Scientist: What stands out on this target is a lone tryptophan, the only one in the chain, on a helical surface crowded with lysines and glutamates. The target is a formylmethanofuran dehydrogenase subunit E domain-containing protein from Thermoplasmata, possibly just one domain of it. The binder is a nanobody, and both chains are numbered straight through from the first residue shown.
Target sequence: MLSEEEAKKFHGHLGPYLLLGYIAGKYAVDKLKPKNEFELKAMIKCPLKTPFSCAIDGLQCSSSCTFGKGNIKVEDGNDIEVEVGSGDKRIFFKVRKEVLKKLEELDMQEGIKWLRSLQVEEIYEIE
Starting nanobody: EVKLVESGGGLVQPGGSLRLSCAASGSSLDVLFTGWYRQTPGKQRDLVADIAVSGRIFYGDSVKGRFTISRDNTKNTVYLQMNSLKPEDTAVYYCYGLYRDRGAYWGQGTQVTVSS
How does the nanobody sit there at the start?

Colleague: In the model, its third loop reaches that tryptophan, W114: binder Y96 hydrogen-bonds to it and packs against it, and binder L98 rests on W114 and target L106. In the first loop, F33 lies over target K102, E105 and L106, with L32 beside it on L106 and E110. In the second, D50 forms a salt bridge with K102, R56 with E104 and E105, and F58 covers K101 and K102. Framework R45 pairs with E122. Keep in mind that the structures and the verdicts on binding are both computed, the verdicts from a score of the modelled interface; nothing here is measured.

Scientist: The first mutant carries A52N in the second loop and Y96L in the third. Is binding to the target preserved?

Colleague: No, it's predicted to be reduced, so the starting design stays the reference. A52 packs on target E105, and Y96 has its hydrogen bond and packing at W114. The mutant has no reliable modelled placement, so its new contacts are unknown. Leucine lacks tyrosine's ring and hydroxyl, which may cost something beside W114, but the two mutations aren't separated.

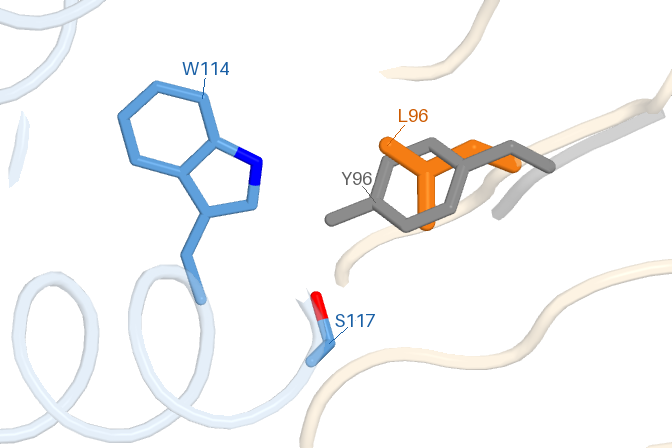
Close-up of Y96L, with the old side chain in gray, the new one in orange, and target residues W114 and S117 in blue. Here and below, any dashes link polar atoms that lie close in one sampled model; only those that persist from model to model count as bonds in the text.

Scientist: Next is a single mutation, A104->R, late in the third loop. Is this mutant a weaker or stronger partner for the target?

Colleague: Much weaker, according to the prediction, and the reference doesn't change. A104 only grazes target S117. Arginine is far larger and charged, so the likely problem is bulk where there was only a small methyl group. The model can't place the mutant with confidence, so that remains an inference, but with one mutation there's no doubt which change is responsible.

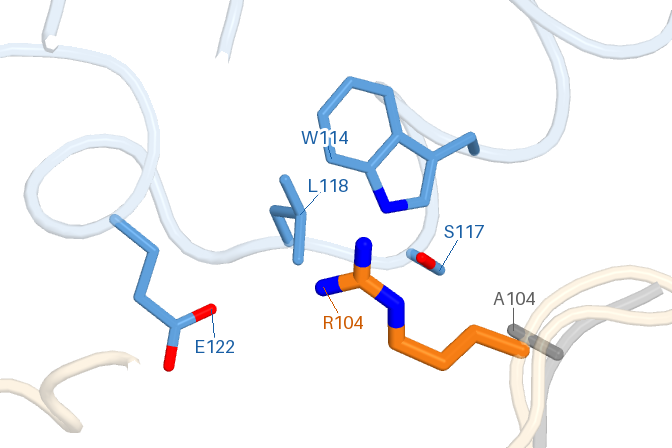
Close-up of A104R, the variant laid onto the earlier design's pose, with target residues W114, S117, L118 and E122.

Scientist: Now F33->W in the first loop together with L98->E in the third. If this mutant were built, would it beat the reference at binding the target?

Colleague: Probably not; it's expected to fall far short, and the reference holds. F33 packs on K102, E105 and L106, while L98 packs on L106 and W114. No trustworthy pose shows what replaces those contacts. A charged glutamate probably gives up the greasy packing leucine had, but the tryptophan could be at fault too.

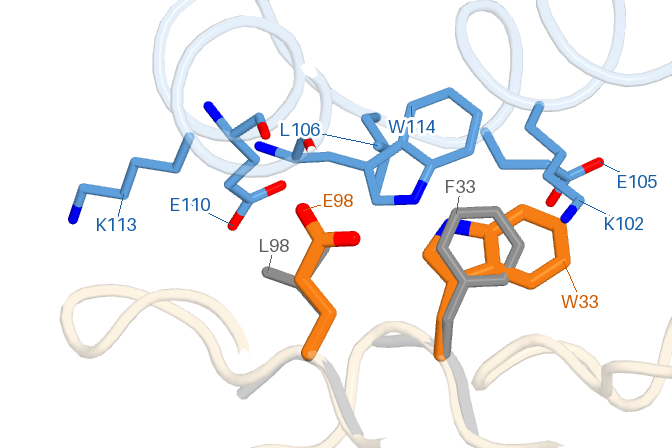
Close-up of F33W and L98E, the variant laid onto the earlier design's pose, with target residues K102, E105, L106, E110, K113 and W114.

Scientist: Then R100->D alone, in the third loop. Hypothetically, would it make this binder worse at binding the target, or better?

Colleague: Better, by the prediction, and this mutant becomes the reference. R100 has only a marginal contact with target E110. D100 instead forms a salt bridge with K113, and the gain plausibly comes from that pairing of opposite charges. The whole pose shifts as well: L32 moves from L106 and E110 to K113, F33 trades E105 for E110, and framework Y37 gains a hydrogen bond to W114.

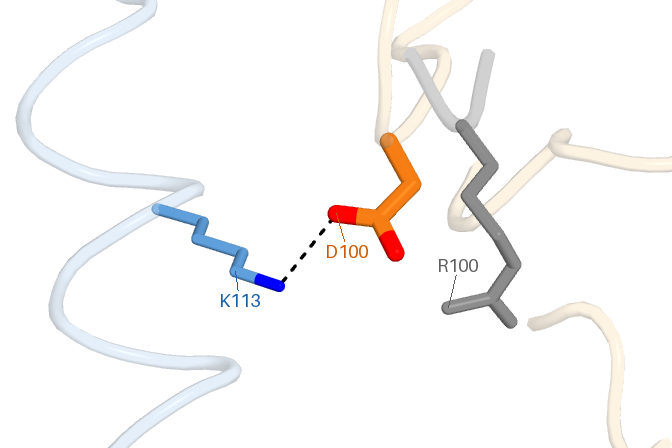
Close-up of R100D, the old binder laid onto the new pose, with target residue K113.

Scientist: On that new reference, take L29->S in the first loop and R56->K in the second. If they were adopted, would they be worth keeping for binding?

Colleague: Not especially; predicted binding barely changes, and the reference stays without them. Residue 29 has no steady target contact as leucine or as serine. At 56, arginine's salt bridge is now with E110, whereas lysine makes one with E105 and packs on it. Both side chains are positive and both find a glutamate, which probably explains the near tie.

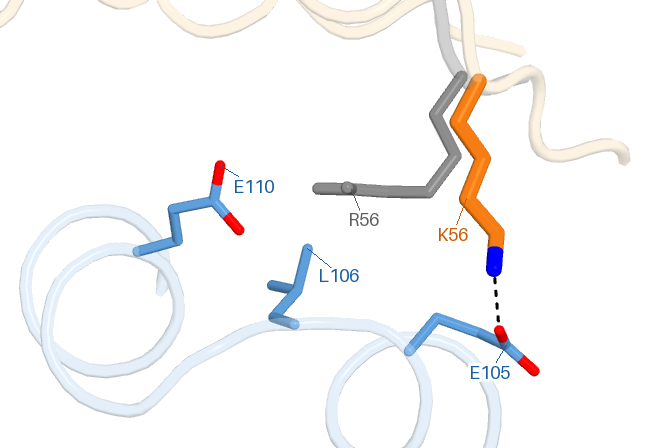
Close-up of R56K, with target residues E105, L106 and E110.

Scientist: What about L32->Y in the first loop with I57->L in the second? Is binding preserved in that mutant?

Colleague: No, it's predicted to be sharply reduced, and the reference stands. L32 packs on target K113, and I57 makes only slight contact with E105. The mutant's placement is too uncertain to read new contacts from. Tyrosine is bigger and more polar than leucine, which may not suit that spot, but I57L can't be ruled out as the cause.

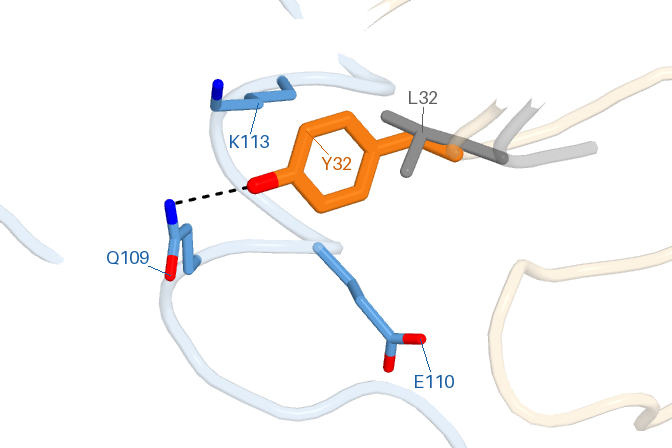
Close-up of L32Y, with target residues Q109, E110 and K113.

Scientist: L29->S comes up again, this time with T34->I, both in the first loop. Weaker or stronger partner for the target?

Colleague: Stronger, the prediction says, so this mutant is the new reference. The contacts don't really explain it: neither position has a steady contact with the target before or after. Around them, F33 now also packs on W114, while framework Q44 loses its packing on R96. L29S came out about even alongside R56K, but neither mutation here is tested alone, so the credit stays shared.

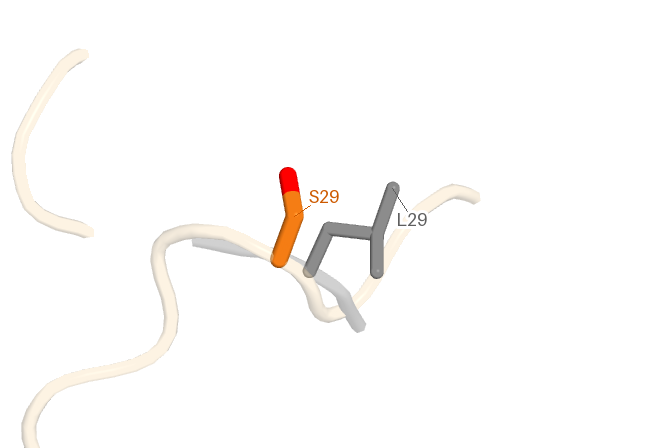
Close-up of L29S, where no target residue is close enough to be drawn.

Scientist: Position 52 returns, with A52->L in the second loop and R102->G in the third. If this mutant were built, would it beat the reference?

Colleague: Probably not; it's predicted to fall a long way behind, and the reference is unchanged. Neither A52 nor R102 has a steady target contact in the current model, and the mutant can't be placed reliably. The contacts simply don't say why it fails, or which mutation matters more.

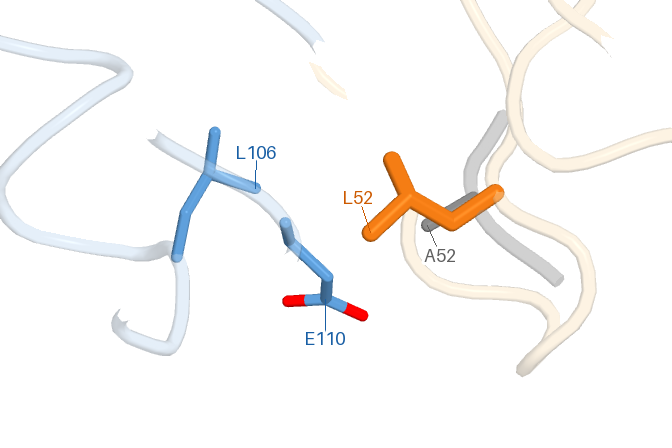
Close-up of A52L, with target residues L106 and E110.

Scientist: Now F33->H in the first loop and R56->F in the second. Would that make the binder worse at binding the target, or better?

Colleague: Much worse, as predicted, and the reference keeps its place. F33 packs on K102, L106, E110 and W114. R56 has a salt bridge with E110, and its side chain hydrogen-bonds to the backbone of E105. Phenylalanine at 56 carries no charge to offer those glutamates, and histidine at 33 is smaller and more polar than phenylalanine. Either loss could hurt, and no dependable pose helps to choose.

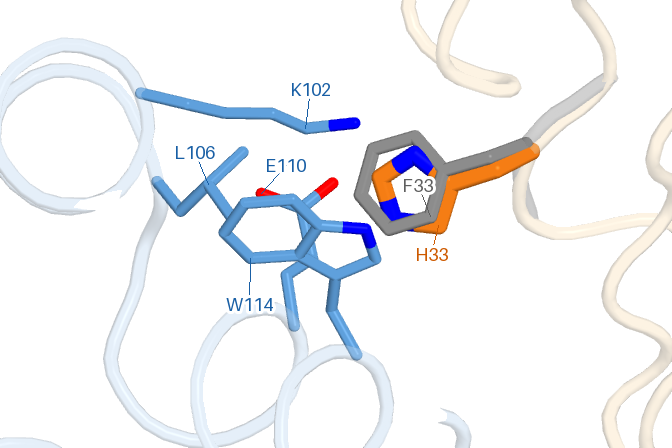
Close-up of F33H, the variant laid onto the earlier design's pose, with target residues K102, L106, E110 and W114.

Scientist: Two neighbours in the first loop change next: L32->N and F33->L. Would they be worth keeping for binding?

Colleague: No, binding is predicted to decline steeply with them, so the reference remains. This time the contacts can be compared. N32 gives up L32's packing on K113 for a faint touch on E110. L33 still packs on K102 and W114 but loses L106 and E110, and L98 comes away from S117. The smaller, nonaromatic leucine probably covers less of the surface, though the pair isn't split.

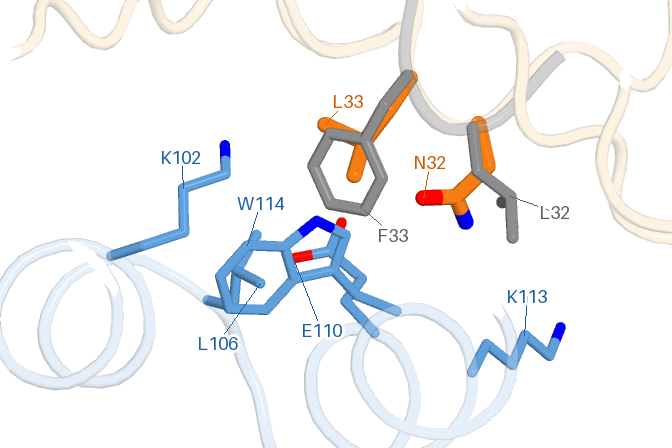
Close-up of F33L and L32N, with target residues K102, L106, E110, K113 and W114.

Scientist: Then both aspartates go: D50->L in the second loop and D100->Y in the third. Is binding preserved?

Colleague: No, it's strongly reduced in the prediction, and the reference doesn't move. D50 forms a salt bridge with K102, and D100 with K113. Neither leucine nor tyrosine has a negative charge to answer a lysine, so losing both pairings is the likely reason. The mutant has no firm pose, and the two losses can't be weighed separately.

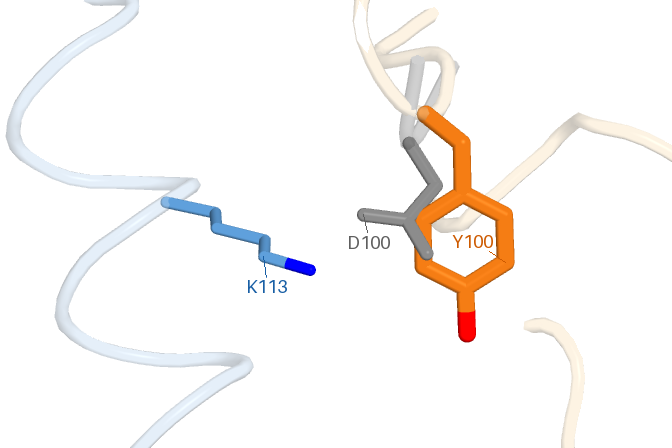
Close-up of D100Y, the variant laid onto the earlier design's pose, with target residue K113.

Scientist: A gentler pair: L32->I in the first loop and F58->Y in the second. Weaker or stronger partner?

Colleague: Weaker, it's predicted, though not as drastically as the last one, and the reference stays. I32 keeps the packing on K113. Y58 gains a hydrogen bond from its side chain to the backbone of E98 and still packs on K102, but loses K101. D61 also leaves K101, and L98 leaves S117. The new hydrogen bond apparently doesn't make up for the lost packing.

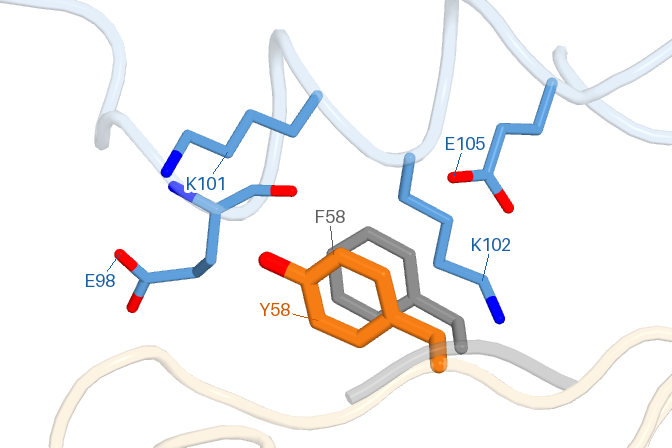
Close-up of F58Y, with target residues E98, K101, K102 and E105.

Scientist: R56->K is back, now with V53->S, both in the second loop. If built, would this mutant beat the reference?

Colleague: Most likely, yes, going by the prediction, and it becomes the reference. S53 just brushes E110, where V53 had no steady contact. K56 packs on E105 and forms a salt bridge with it, replacing arginine's contacts with E105 and E110. F58 gains L106, while F58 and D61 lose K101 and F33 loses E110. With contacts both won and lost, the reason isn't obvious. R56K looked neutral beside L29S, but V53S is never tested alone.

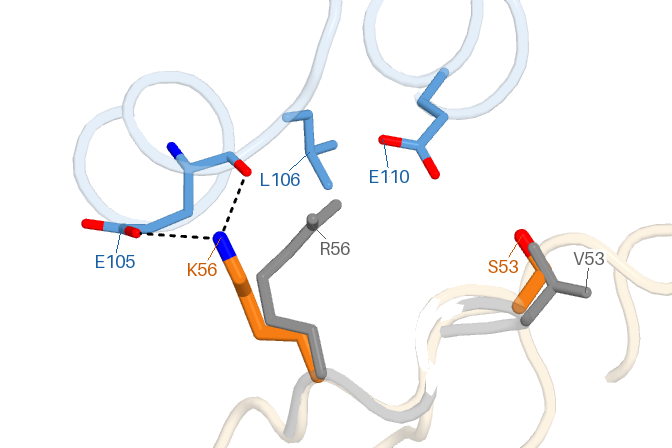
Close-up of R56K and V53S, with target residues E105, L106 and E110.

Scientist: F33->R in the first loop and Y96->P in the third. Worse at binding the target, or better?

Colleague: Far worse, by the prediction, and the reference is kept. F33 packs on K102, L106 and W114, and Y96 now hydrogen-bonds to S117. Arginine would put a positive charge near K102, where like charges repel, and that may be part of it. Without a usable pose, Y96P may be just as much to blame.

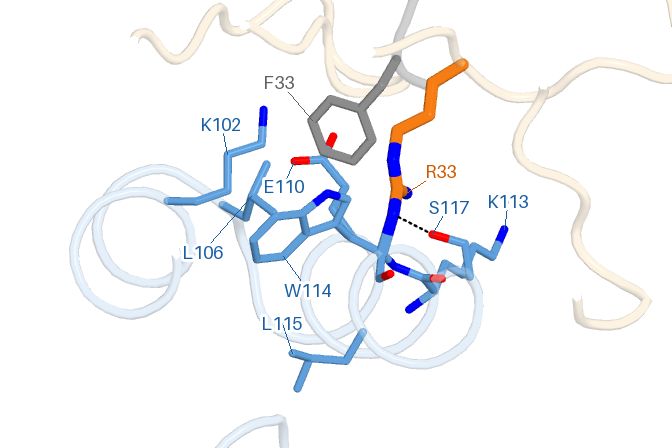
Close-up of F33R, with target residues K102, L106, E110, K113, W114, L115 and S117.

Scientist: In the second loop, A52->G with F58->K. Worth keeping for binding?

Colleague: No, binding is expected to drop heavily with them, and the reference stays put. A52 has no steady contact, while F58 packs on K102, E105 and L106. Lysine swaps a greasy ring for a positive charge near K102, a plausible source of trouble. The modelled placement isn't dependable, and A52G may contribute.

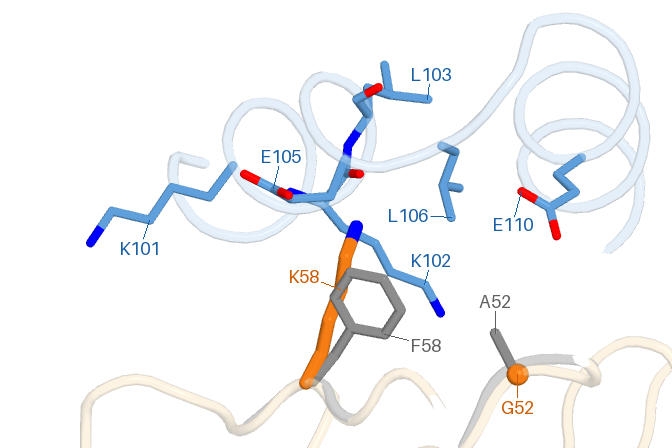
Close-up of F58K and A52G, the variant laid onto the earlier design's pose, with target residues K101, K102, L103, E105, L106 and E110.

Scientist: S53->P in the second loop and L98->K in the third. Is binding preserved here?

Colleague: No, the prediction is a large reduction, and the reference holds. S53 only skims E110, but L98 packs on K113, W114 and S117. As with glutamate earlier, a charged side chain probably can't replace leucine's greasy packing. S53P is a second suspect, and no clear pose settles it.

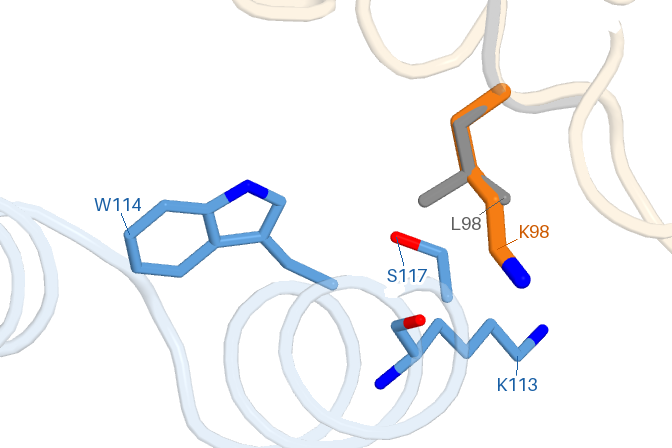
Close-up of L98K, the variant laid onto the earlier design's pose, with target residues K113, W114 and S117.

Scientist: And in the third loop, D100->E with A104->F. Weaker or stronger partner?

Colleague: Much weaker, it's predicted, so the reference stands. D100 has its salt bridge with K113, and A104 packs on S117. Glutamate keeps the charge but is longer; phenylalanine is much bulkier than alanine. Bulk at 104 would fit the earlier arginine result, but the new contacts can't be read and D100E may share the blame.

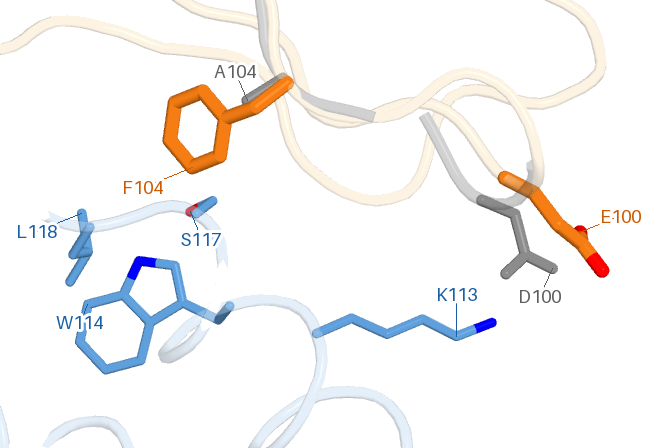
Close-up of A104F and D100E, the variant laid onto the earlier design's pose, with target residues K113, W114, S117 and L118.

Scientist: So which design comes out on top overall?

Colleague: The one carrying L29S, T34I, V53S, R56K and R100D, predicted to bind far better than the start. Its modelled interface earns only moderate confidence, and whether it really binds is unknown.
Final nanobody: EVKLVESGGGLVQPGGSLRLSCAASGSSSDVLFIGWYRQTPGKQRDLVADIASSGKIFYGDSVKGRFTISRDNTKNTVYLQMNSLKPEDTAVYYCYGLYDDRGAYWGQGTQVTVSS

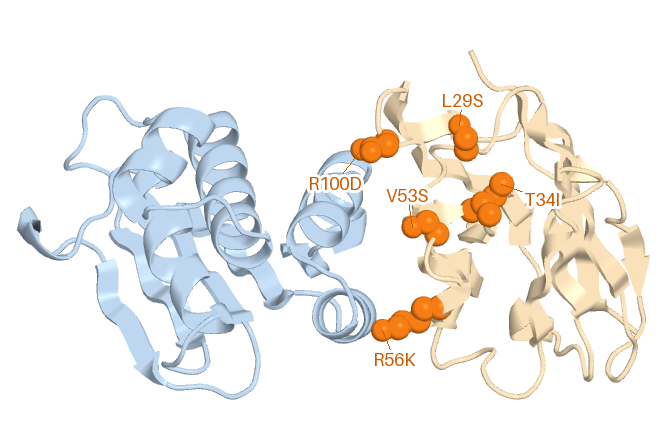
The whole final complex, with the target in pale blue, the binder in pale orange, and the side chains that differ from the start as orange spheres.

Scientist: What does this target want from a binder, then?

Colleague: The predictions favor a greasy centre ringed by matched charges. For the centre, they favor phenylalanine at 33 and 58 and leucine at 98, covering K102, L106 and W114 between them. Every replacement tried there scores worse, though always alongside another mutation. Leucine at 32, against K113, follows the same pattern, and so does tyrosine at 96, near W114 and S117.

For the charges, put acids opposite the target's lysines: D50 toward K102 and D100 toward K113. The step from arginine to aspartate at 100 is the clearest gain, since it was made alone. Opposite the glutamates, use a positive side chain: lysine or arginine at 56 for E105 or E110. R45 pairs with E122 too, but no mutant tests it.

Avoid bulk at 104, where arginine alone is costly and phenylalanine fails in a pair. Avoid charge at 98, and lysine or arginine in place of the aromatics facing K102. Alanine at 52 is also best left alone: asparagine, leucine and glycine all do worse in pairs, for reasons the contacts don't show. Finally, 29 and 34 are a reminder that residues without steady target contact can still accompany a predicted gain.